Designing a minibinder for the OCT domain of Obg

How can a small helical protein fit a surface where oily and aromatic side chains lie among charges of both signs? Covering nonpolar groups is generally favorable, but a charge that loses its surrounding water needs a partner in return. This is the problem posed by a site on the OCT domain of the GTPase Obg from Leifsonia xyli subsp. xyli.

Target sequence: PKTVDDSGFVVKVEGGSEGPVYRVLGAKPERWVAQTDFQNDEAIGYLAARLAKLGVEDQLVRVGAVAGSTVVIGRENGVVFDWEP

Starting binder sequence: MSVKEEILELFDIVEEAFKGVDSPDIKEFIKEGREAAKEEDEKALKKLERLYMRFVFDYADYIKSEEEREKIANRFKEIIEELKKELEKNQ

Structure prediction before any mutation:
């Protein structure tokens, strides 16, 4: 197979002062959040659907995330979400 | 160069980037982009924003060069911002 596939991501569980933080790292999720206009509700919906299709939601569940968990996509300047499965 | 000409130039670049990719969806995407150049600024803006989302999430992966993907994404954003500024002046 010759197809470039940068769909890979990891979820790291980090300690925080208010409980665990779930950090998503991967070329595609990070690029997508960097390229999303968060003032546009349609764009936010598109991002959420694509992250779920990529498997990010399933992996968050596997590592222990629950409704209301803090999810960060990216590194130190990552985009922060209160996750609603 | 007018905003309309910038949109057409963008989709010429997009077409070249997808050379060799045989996808009816991408062909329609490019056609829609060129049609957006024919619209009044407000409608062109709405169409271009949706085309940008489709590029980023659905089609960009067909372009192997990360640098080329980023260049095209940035050009979309520049034109979108220019349209927003033109619309603000006319209100």
């Amino acid at each position: 197979p010759k197809t470039v596939d940068d769909s890979g991501f990891v979820v790291k569980v980090e300690g925080g002062s208010e409980g665990p933080v779930y950090r998503v790292l991967g070329a595609k999720p990070e690029r997508w959040v960097a390229q999303t206009d968060f003032q546009n509700d349609e764009a936010i919906g598109y991002l959420a659907a694509r992250l779920a299709k990529l498997g990010v939601e399933d992996q968050l569940v596997r590592v222990g995330a629950v409704a209301g968990s803090t999810v960060v996509i990216g590194r130190e300047n990552g985009v922060v979400f209160d996750w609603e499965p | 160069m007018s905003v309309k000409e910038e949109i057409l130039e963008l989709f010429d670049i997009v077409e070249e980037a997808f050379k060799g990719v045989d996808s009816p969806d991408i062909k329609e995407f490019i056609k829609e982009g060129r049609e957006a150049a024919k619209e009044e600024d407000e409608k062109a803006l709405k169409k271009l924003e949706r085309l940008y989302m489709r590029f980023v999430f659905d089609y960009a992966d067909y372009i192997k060069s990360e640098e080329e993907r980023e260049k095209i994404a940035n050009r979309f954003k520049e034109i979108i911002e220019e349209l927003k500024k033109e619309l603000e002046k006319n209100q």

All structures and binding outcomes here are computed predictions, untested by experiment.

The starting binder meets the target mainly through its third helix. It is the first baseline, meaning the best design so far, and substitutions carry forward only when a design outperforms that baseline. All substitutions are in the binder.

1. Problem: What do Met53Tyr and Ala60Asp, both in helix 3, do? Solution: The design underperforms in silico. Baseline Met53 rests against target Glu42, Ala43 and Tyr46, while Ala60 has no stable partner. The variant cannot be placed reliably. A rigid ring may fit less well than flexible methionine, though the added charge could also be responsible.

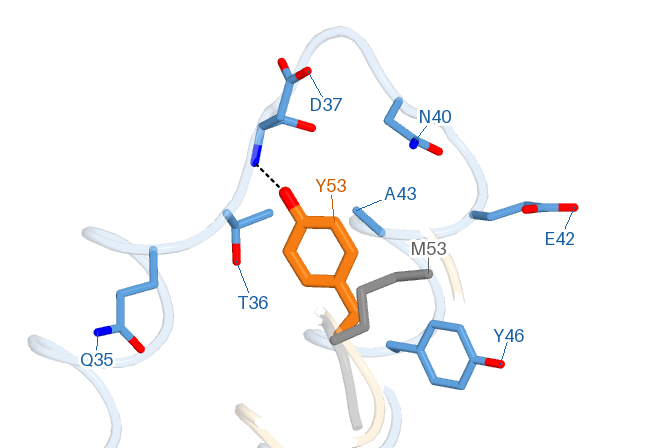
Met53Tyr beside target Gln35, Glu42, Ala43 and Tyr46, with the old side chain gray, the new one orange and target residues blue. Here and below, any dashes link polar atoms that lie close in one sampled model; the text follows the consensus of the predictions, so the two can differ.

2. Problem: How does helix 3 respond to Arg50Lys, Phe57Leu and Asp61Ile? Solution: The calculation strongly disfavors them. In the baseline, binder Arg50 pairs with target Glu42, Phe57 lies against target Trp32, Tyr46, Leu47 and Arg50, and Asp61 forms salt bridges with target Lys28 and Arg31. No dependable complex emerges, plausibly in part because isoleucine cannot balance those positive charges.

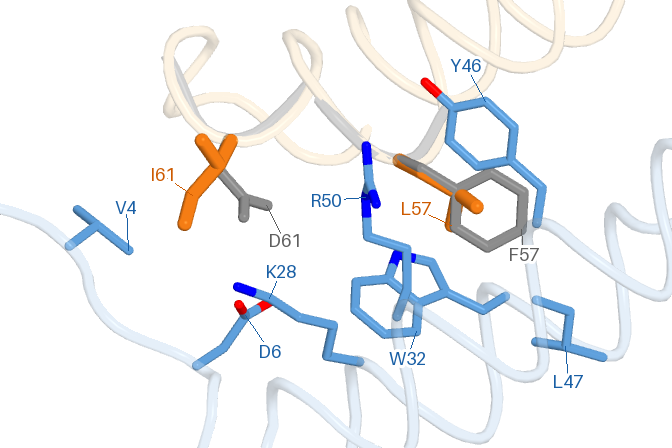
Phe57Leu and Asp61Ile, overlaid on the baseline pose, with target Lys28, Trp32, Tyr46, Leu47 and Arg50.

3. Problem: What follows from Glu49Gln and Arg50His in helix 3? Solution: The design is about level with the baseline in silico and is not kept. Position 49 gives up a marginal contact with target Asn40. His50 hydrogen-bonds to target Glu42 in place of the salt bridge, and binder Tyr62 gains contact with target Pro1. A neutral polar partner for Glu42 may therefore suffice.

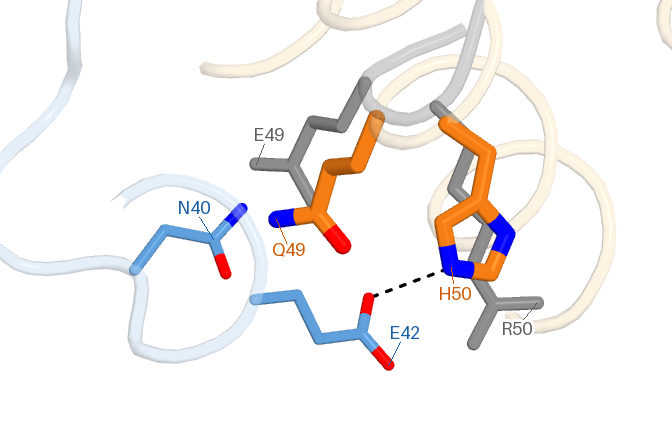
Arg50His and Glu49Gln with target Asn40 and Glu42.

4. Problem: How do Tyr52Trp and Ala60Met in helix 3 fare with Lys77Glu in helix 4? Solution: They are disfavored by the calculation. Of the original residues, only Tyr52 has a steady contact, a hydrogen bond to the backbone of target Gln35. The larger indole may be unable to reproduce it, but the variant's placement is too uncertain to tell.

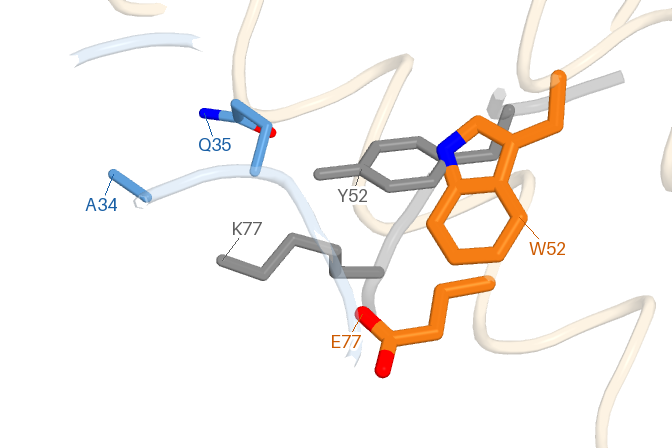
Tyr52Trp and Lys77Glu with target Ala34 and Gln35.

5. Problem: What happens with Asp61Tyr in helix 3, Lys64Glu in the following loop and Lys77Glu in helix 4? Solution: This design underperforms by a wide margin in silico. Tyrosine cannot make Asp61's salt bridges to target Lys28 and Arg31, and Lys64, which lay against target Val4, has its charge reversed. Either change could explain why no convincing complex is predicted.

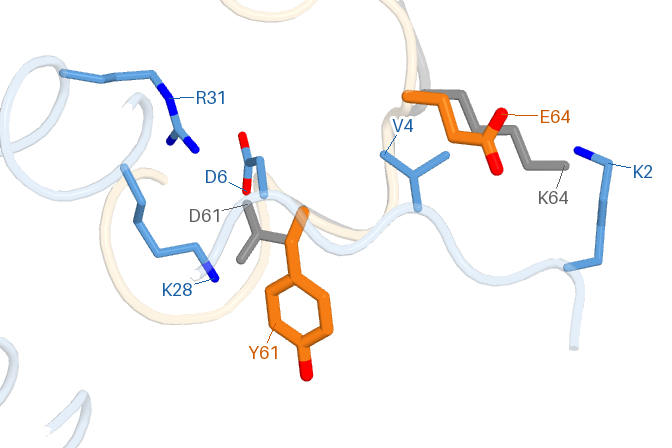
Asp61Tyr and Lys64Glu, overlaid on the baseline pose, with target Val4, Asp6, Lys28 and Arg31.

6. Problem: Where do Arg50Glu, Tyr52Gly and Asp58Ala in helix 3 leave the design? Solution: It is heavily disfavored by the calculation, with no settled binding geometry. The substitutions remove the side chains that bonded to target Glu42, Gln35 and Arg50, respectively. Glu50 may also repel target Glu42, and glycine tends to loosen a helix.

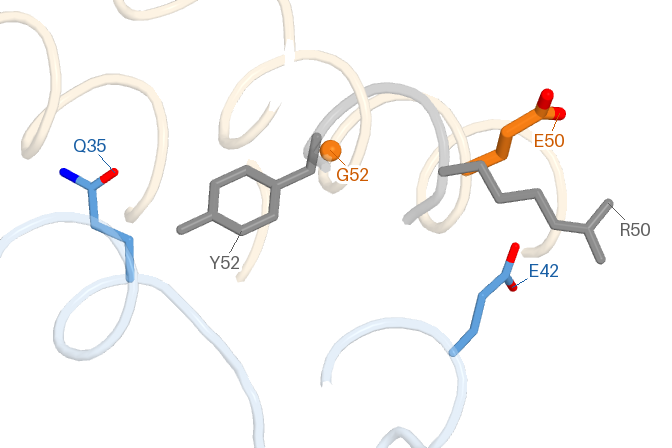
Arg50Glu and Tyr52Gly with target Gln35 and Glu42.

7. Problem: What is the effect of Tyr52Ser in helix 3, Lys64Ala in the loop and Ala73Leu in helix 4? Solution: In silico, the combination underperforms, and its placement is unresolved. Serine may be too short to reach the backbone of target Gln35, and alanine offers target Val4 less surface. Leucine also adds bulk where Ala73 only grazed Gln35.

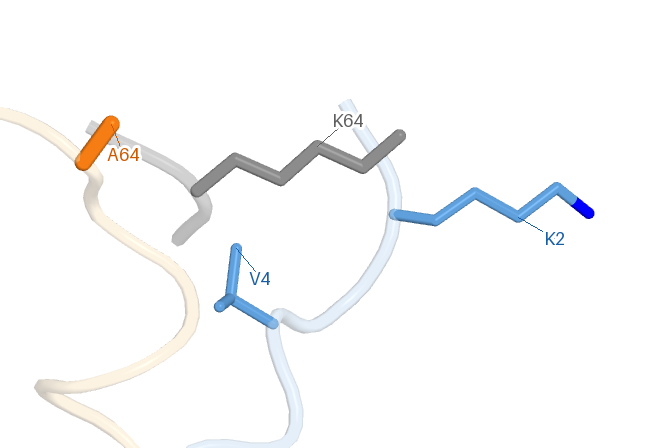
Lys64Ala with target Lys2 and Val4.

8. Problem: How does Asp12Glu in helix 1 combine with Met53Ala in helix 3? Solution: The pair falls far below the baseline in silico and yields no reliable complex. Asp12 has no lasting target contact and its replacement is conservative. The likelier cause is therefore the loss of methionine's packing against target Glu42, Ala43 and Tyr46.

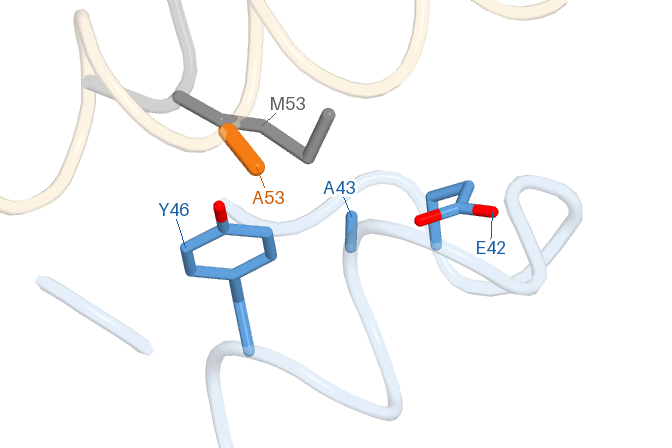
Met53Ala with target Glu42, Ala43 and Tyr46.

9. Problem: What do Tyr52Asn, Asp58Leu and Asp61Asn in helix 3 bring? Solution: The result is strongly disfavored by the calculation. The acids that paired with target Arg50, Lys28 and Arg31 become neutral, and the side chain that reached target Gln35 is shortened. Lost charge pairing is a reasonable explanation, although the new contacts cannot be assigned.

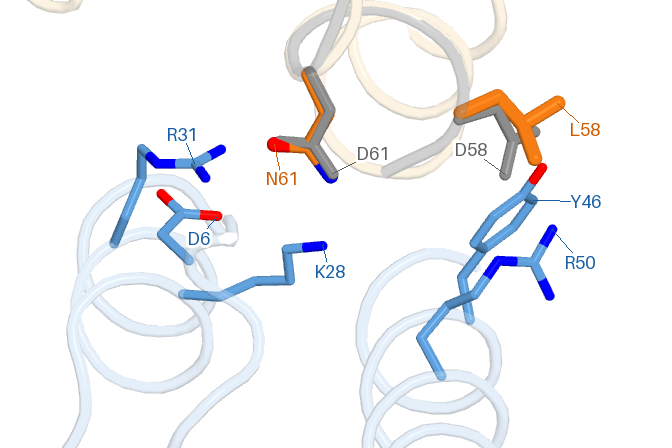
Asp58Leu and Asp61Asn, overlaid on the baseline pose, with target Lys28, Arg31, Tyr46 and Arg50.

10. Problem: How does Glu39Asn in a loop fare with Arg54Tyr and Phe57Met in helix 3? Solution: The design outperforms the baseline in silico and replaces it, so all three substitutions carry forward. Tyr54 packs against target Tyr46, which arginine only brushed. Met57 keeps the contacts with target Trp32, Tyr46, Leu47 and Arg50, and adds a backbone hydrogen bond to that arginine. Position 39 still has no steady partner, while binder Glu49 now sits near the like charge of target Asp37. Aromatic packing and a more adaptable side chain may both help, but neither is tested alone.

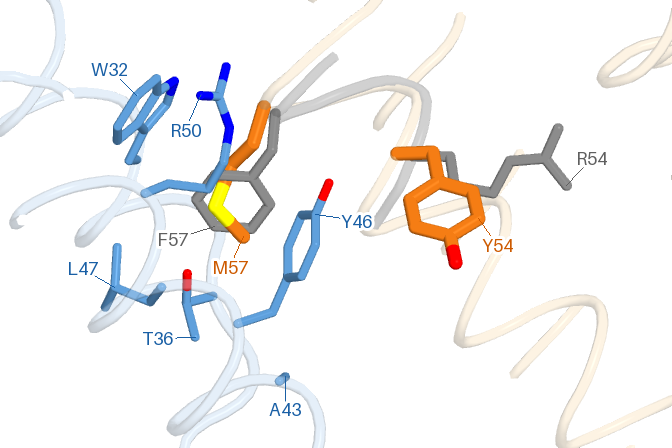
Phe57Met and Arg54Tyr with target Trp32, Tyr46, Leu47 and Arg50.

11. Problem: What follows from Met53Arg and Asp58Phe in helix 3? Solution: They underperform severely in silico, leaving the binder without a clear placement. Baseline Asp58 packs against and hydrogen-bonds to target Tyr46, besides pairing with target Arg50, and phenylalanine can make neither polar interaction. Arginine's charge may also suit the packing site of Met53 poorly, despite target Glu42 nearby.

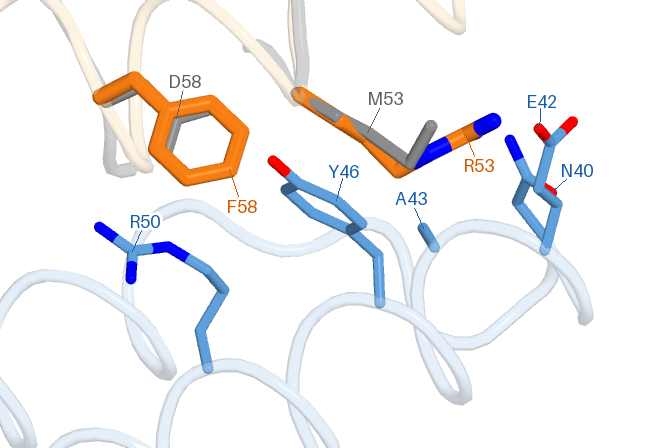
Asp58Phe and Met53Arg, overlaid on the baseline pose, with target Glu42, Ala43, Tyr46 and Arg50.

12. Problem: How does helix 3 take Arg50Ile and Asp61Asn? Solution: The calculation disfavors this design by a large margin. Baseline Asp61 touches target Thr3, shares a backbone hydrogen bond with Val4, and bridges to Lys28 and Arg31. Asparagine has a similar shape, so the lack of a credible complex suggests that charge matters. However, the salt bridge from position 50 to target Glu42 is removed too.

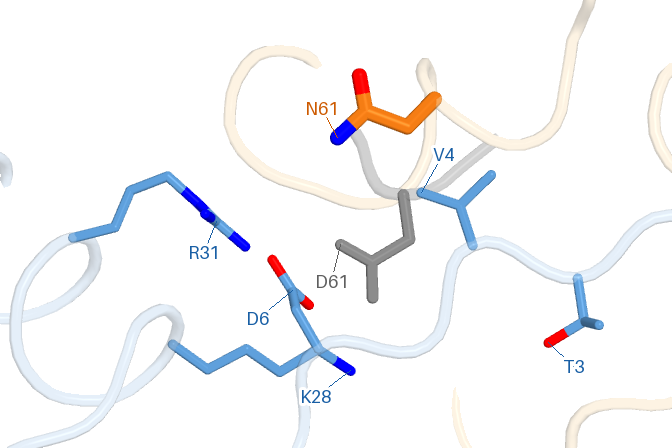
Asp61Asn with target Thr3, Val4, Asp6, Lys28 and Arg31.

13. Problem: What happens with Asp61Glu and Tyr62Trp, late in helix 3? Solution: The pair underperforms in silico. Glu61 keeps the salt bridge to target Lys28 and gains one to Lys2, but loses Arg31, Thr3 and the backbone bond with Val4. Trp62 gives up tyrosine's contacts with target Pro1 and Thr3, and binder Lys84 loses its bridge to target Asp37. Reach may matter at position 61 as well as charge.

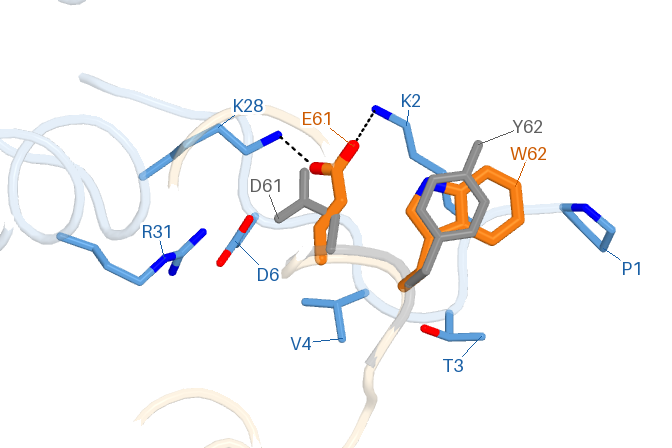
Asp61Glu and Tyr62Trp with target Pro1, Lys2, Thr3, Val4, Lys28 and Arg31.

14. Problem: What is the effect of Tyr54Phe in helix 3 and Lys64Leu in the loop? Solution: The design is sharply disfavored by the calculation and has no trustworthy pose. Phenylalanine retains the ring that met target Tyr46, and Lys64 only skims target Val4 in this baseline. These contacts do not explain so large a drop.

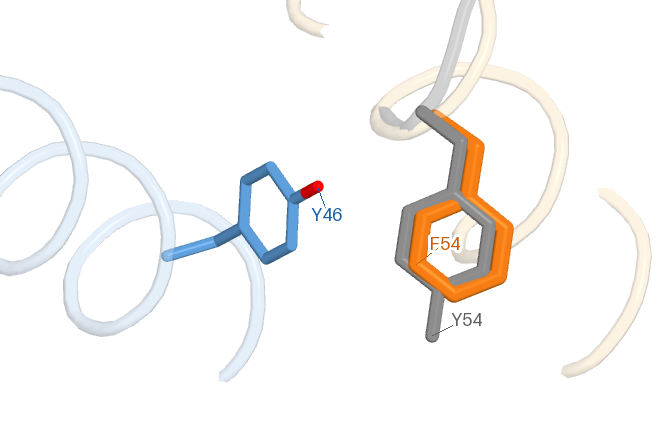
Tyr54Phe with target Tyr46.

15. Problem: How do Arg50His and Met57Ile in helix 3 combine with Lys64Phe in the loop? Solution: Together they underperform in silico. His50 trades the salt bridge to target Glu42 for a hydrogen bond and packing, and Phe64 spreads over target Lys2, Thr3 and Val4. Ile57 keeps methionine's packing partners but loses the backbone hydrogen bond to target Arg50. Since His50 is tolerated in design 3, suspicion falls on the branched isoleucine or the altered loop.

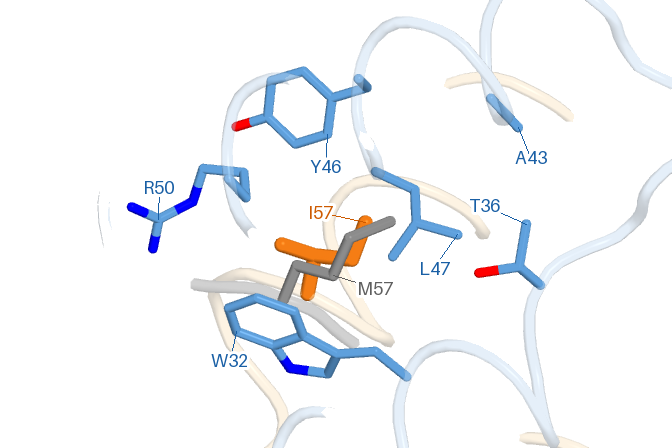
Met57Ile with target Trp32, Tyr46, Leu47 and Arg50.

16. Problem: What do Tyr54Val and Met57Gly in helix 3 do alongside Lys84Asn in helix 4? Solution: The calculation heavily disfavors them and finds no dependable arrangement. Glycine offers no side chain to the patch around target Trp32 and Leu47, valine has no ring for Tyr46, and asparagine has no charge for Asp37. These losses probably add up.

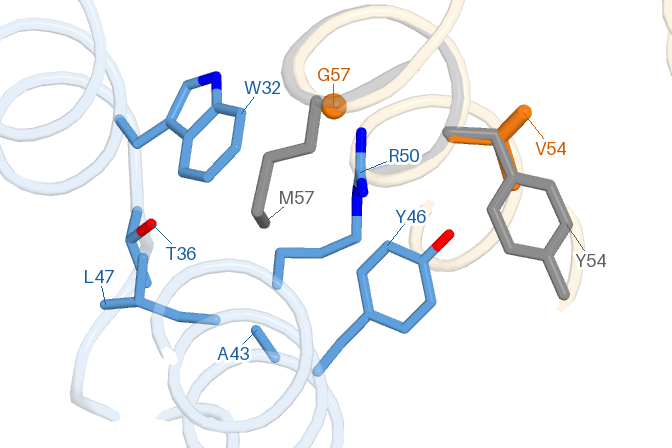
Met57Gly and Tyr54Val, overlaid on the baseline pose, with target Trp32, Tyr46, Leu47 and Arg50.

17. Problem: Where do Glu6Lys in helix 1 and Tyr52Lys in helix 3 leave the design? Solution: It outperforms by a wide margin in silico and becomes the baseline, keeping both substitutions. Lys52 hydrogen-bonds to the backbone of target Gln35 just as tyrosine did, and position 6 has no steady contact before or after. The contacts thus leave the gain unexplained, though the shift toward positive charge might contribute.

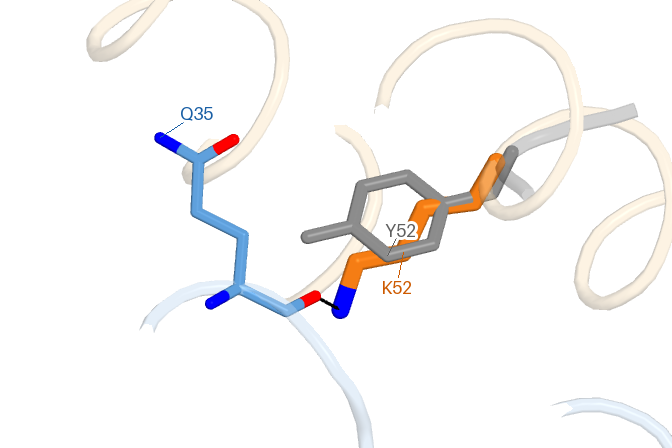
Tyr52Lys with target Gln35.

18. Problem: What follows from Met57Phe in helix 3, Lys64Tyr in the loop and Glu70His in helix 4? Solution: The design greatly underperforms in silico and cannot be placed with confidence. In the baseline, Met57 has its backbone bond to target Arg50, Lys64 rests on target Val4, and Glu70 hardly reaches target Gln35. The starting binder accommodates Phe57, so that reversion may be only part of the cause.

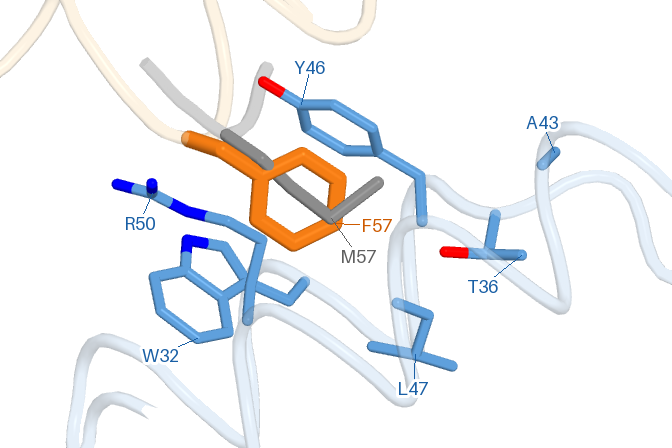
Met57Phe with target Trp32, Tyr46, Leu47 and Arg50.

Design 17 is the best overall, carrying Glu6Lys, Glu39Asn, Tyr52Lys, Arg54Tyr and Phe57Met. It far outperforms the start in silico, and its interface is predicted with confidence.

Final binder sequence: MSVKEKILELFDIVEEAFKGVDSPDIKEFIKEGREAAKNEDEKALKKLERLKMYFVMDYADYIKSEEEREKIANRFKEIIEELKKELEKNQ

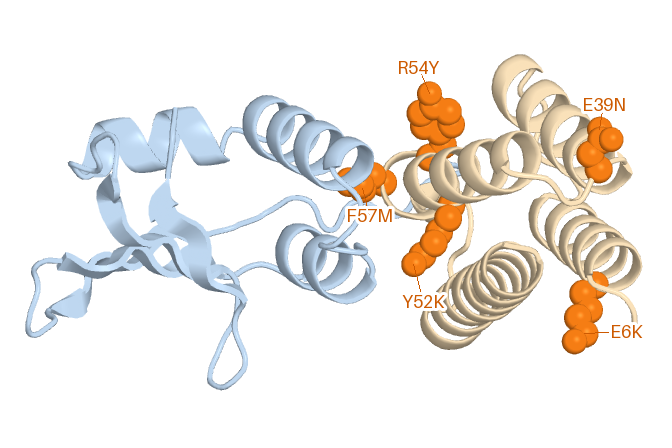
The final complex, with the target pale blue, the binder pale orange and side chains that differ from the start as orange spheres.

The predictions favor a binder whose third helix presents a packing core. Flexible, nonpolar Met53 and Met57, with aromatic Tyr54 and neighboring Val56, cover the patch formed by target Trp32, Ala43, Tyr46 and Leu47. Short acids serve the target's positive charges, Asp58 for Arg50 and Asp61 for Lys28 and Arg31. Around this core, binder Arg50 and Lys84 pair with target Glu42 and Asp37, a long hydrogen-bond donor such as Lys52 reaches the backbone of target Gln35, and Lys64 rests on target Val4.

The calculation disfavors designs that neutralize binder position 58 or 61, lengthen Asp61, replace Met53 or Lys64, shorten position 52 to a small residue, or put glycine or a branched side chain at 57. Every design changes several residues at once, so these preferences for individual positions remain inferences.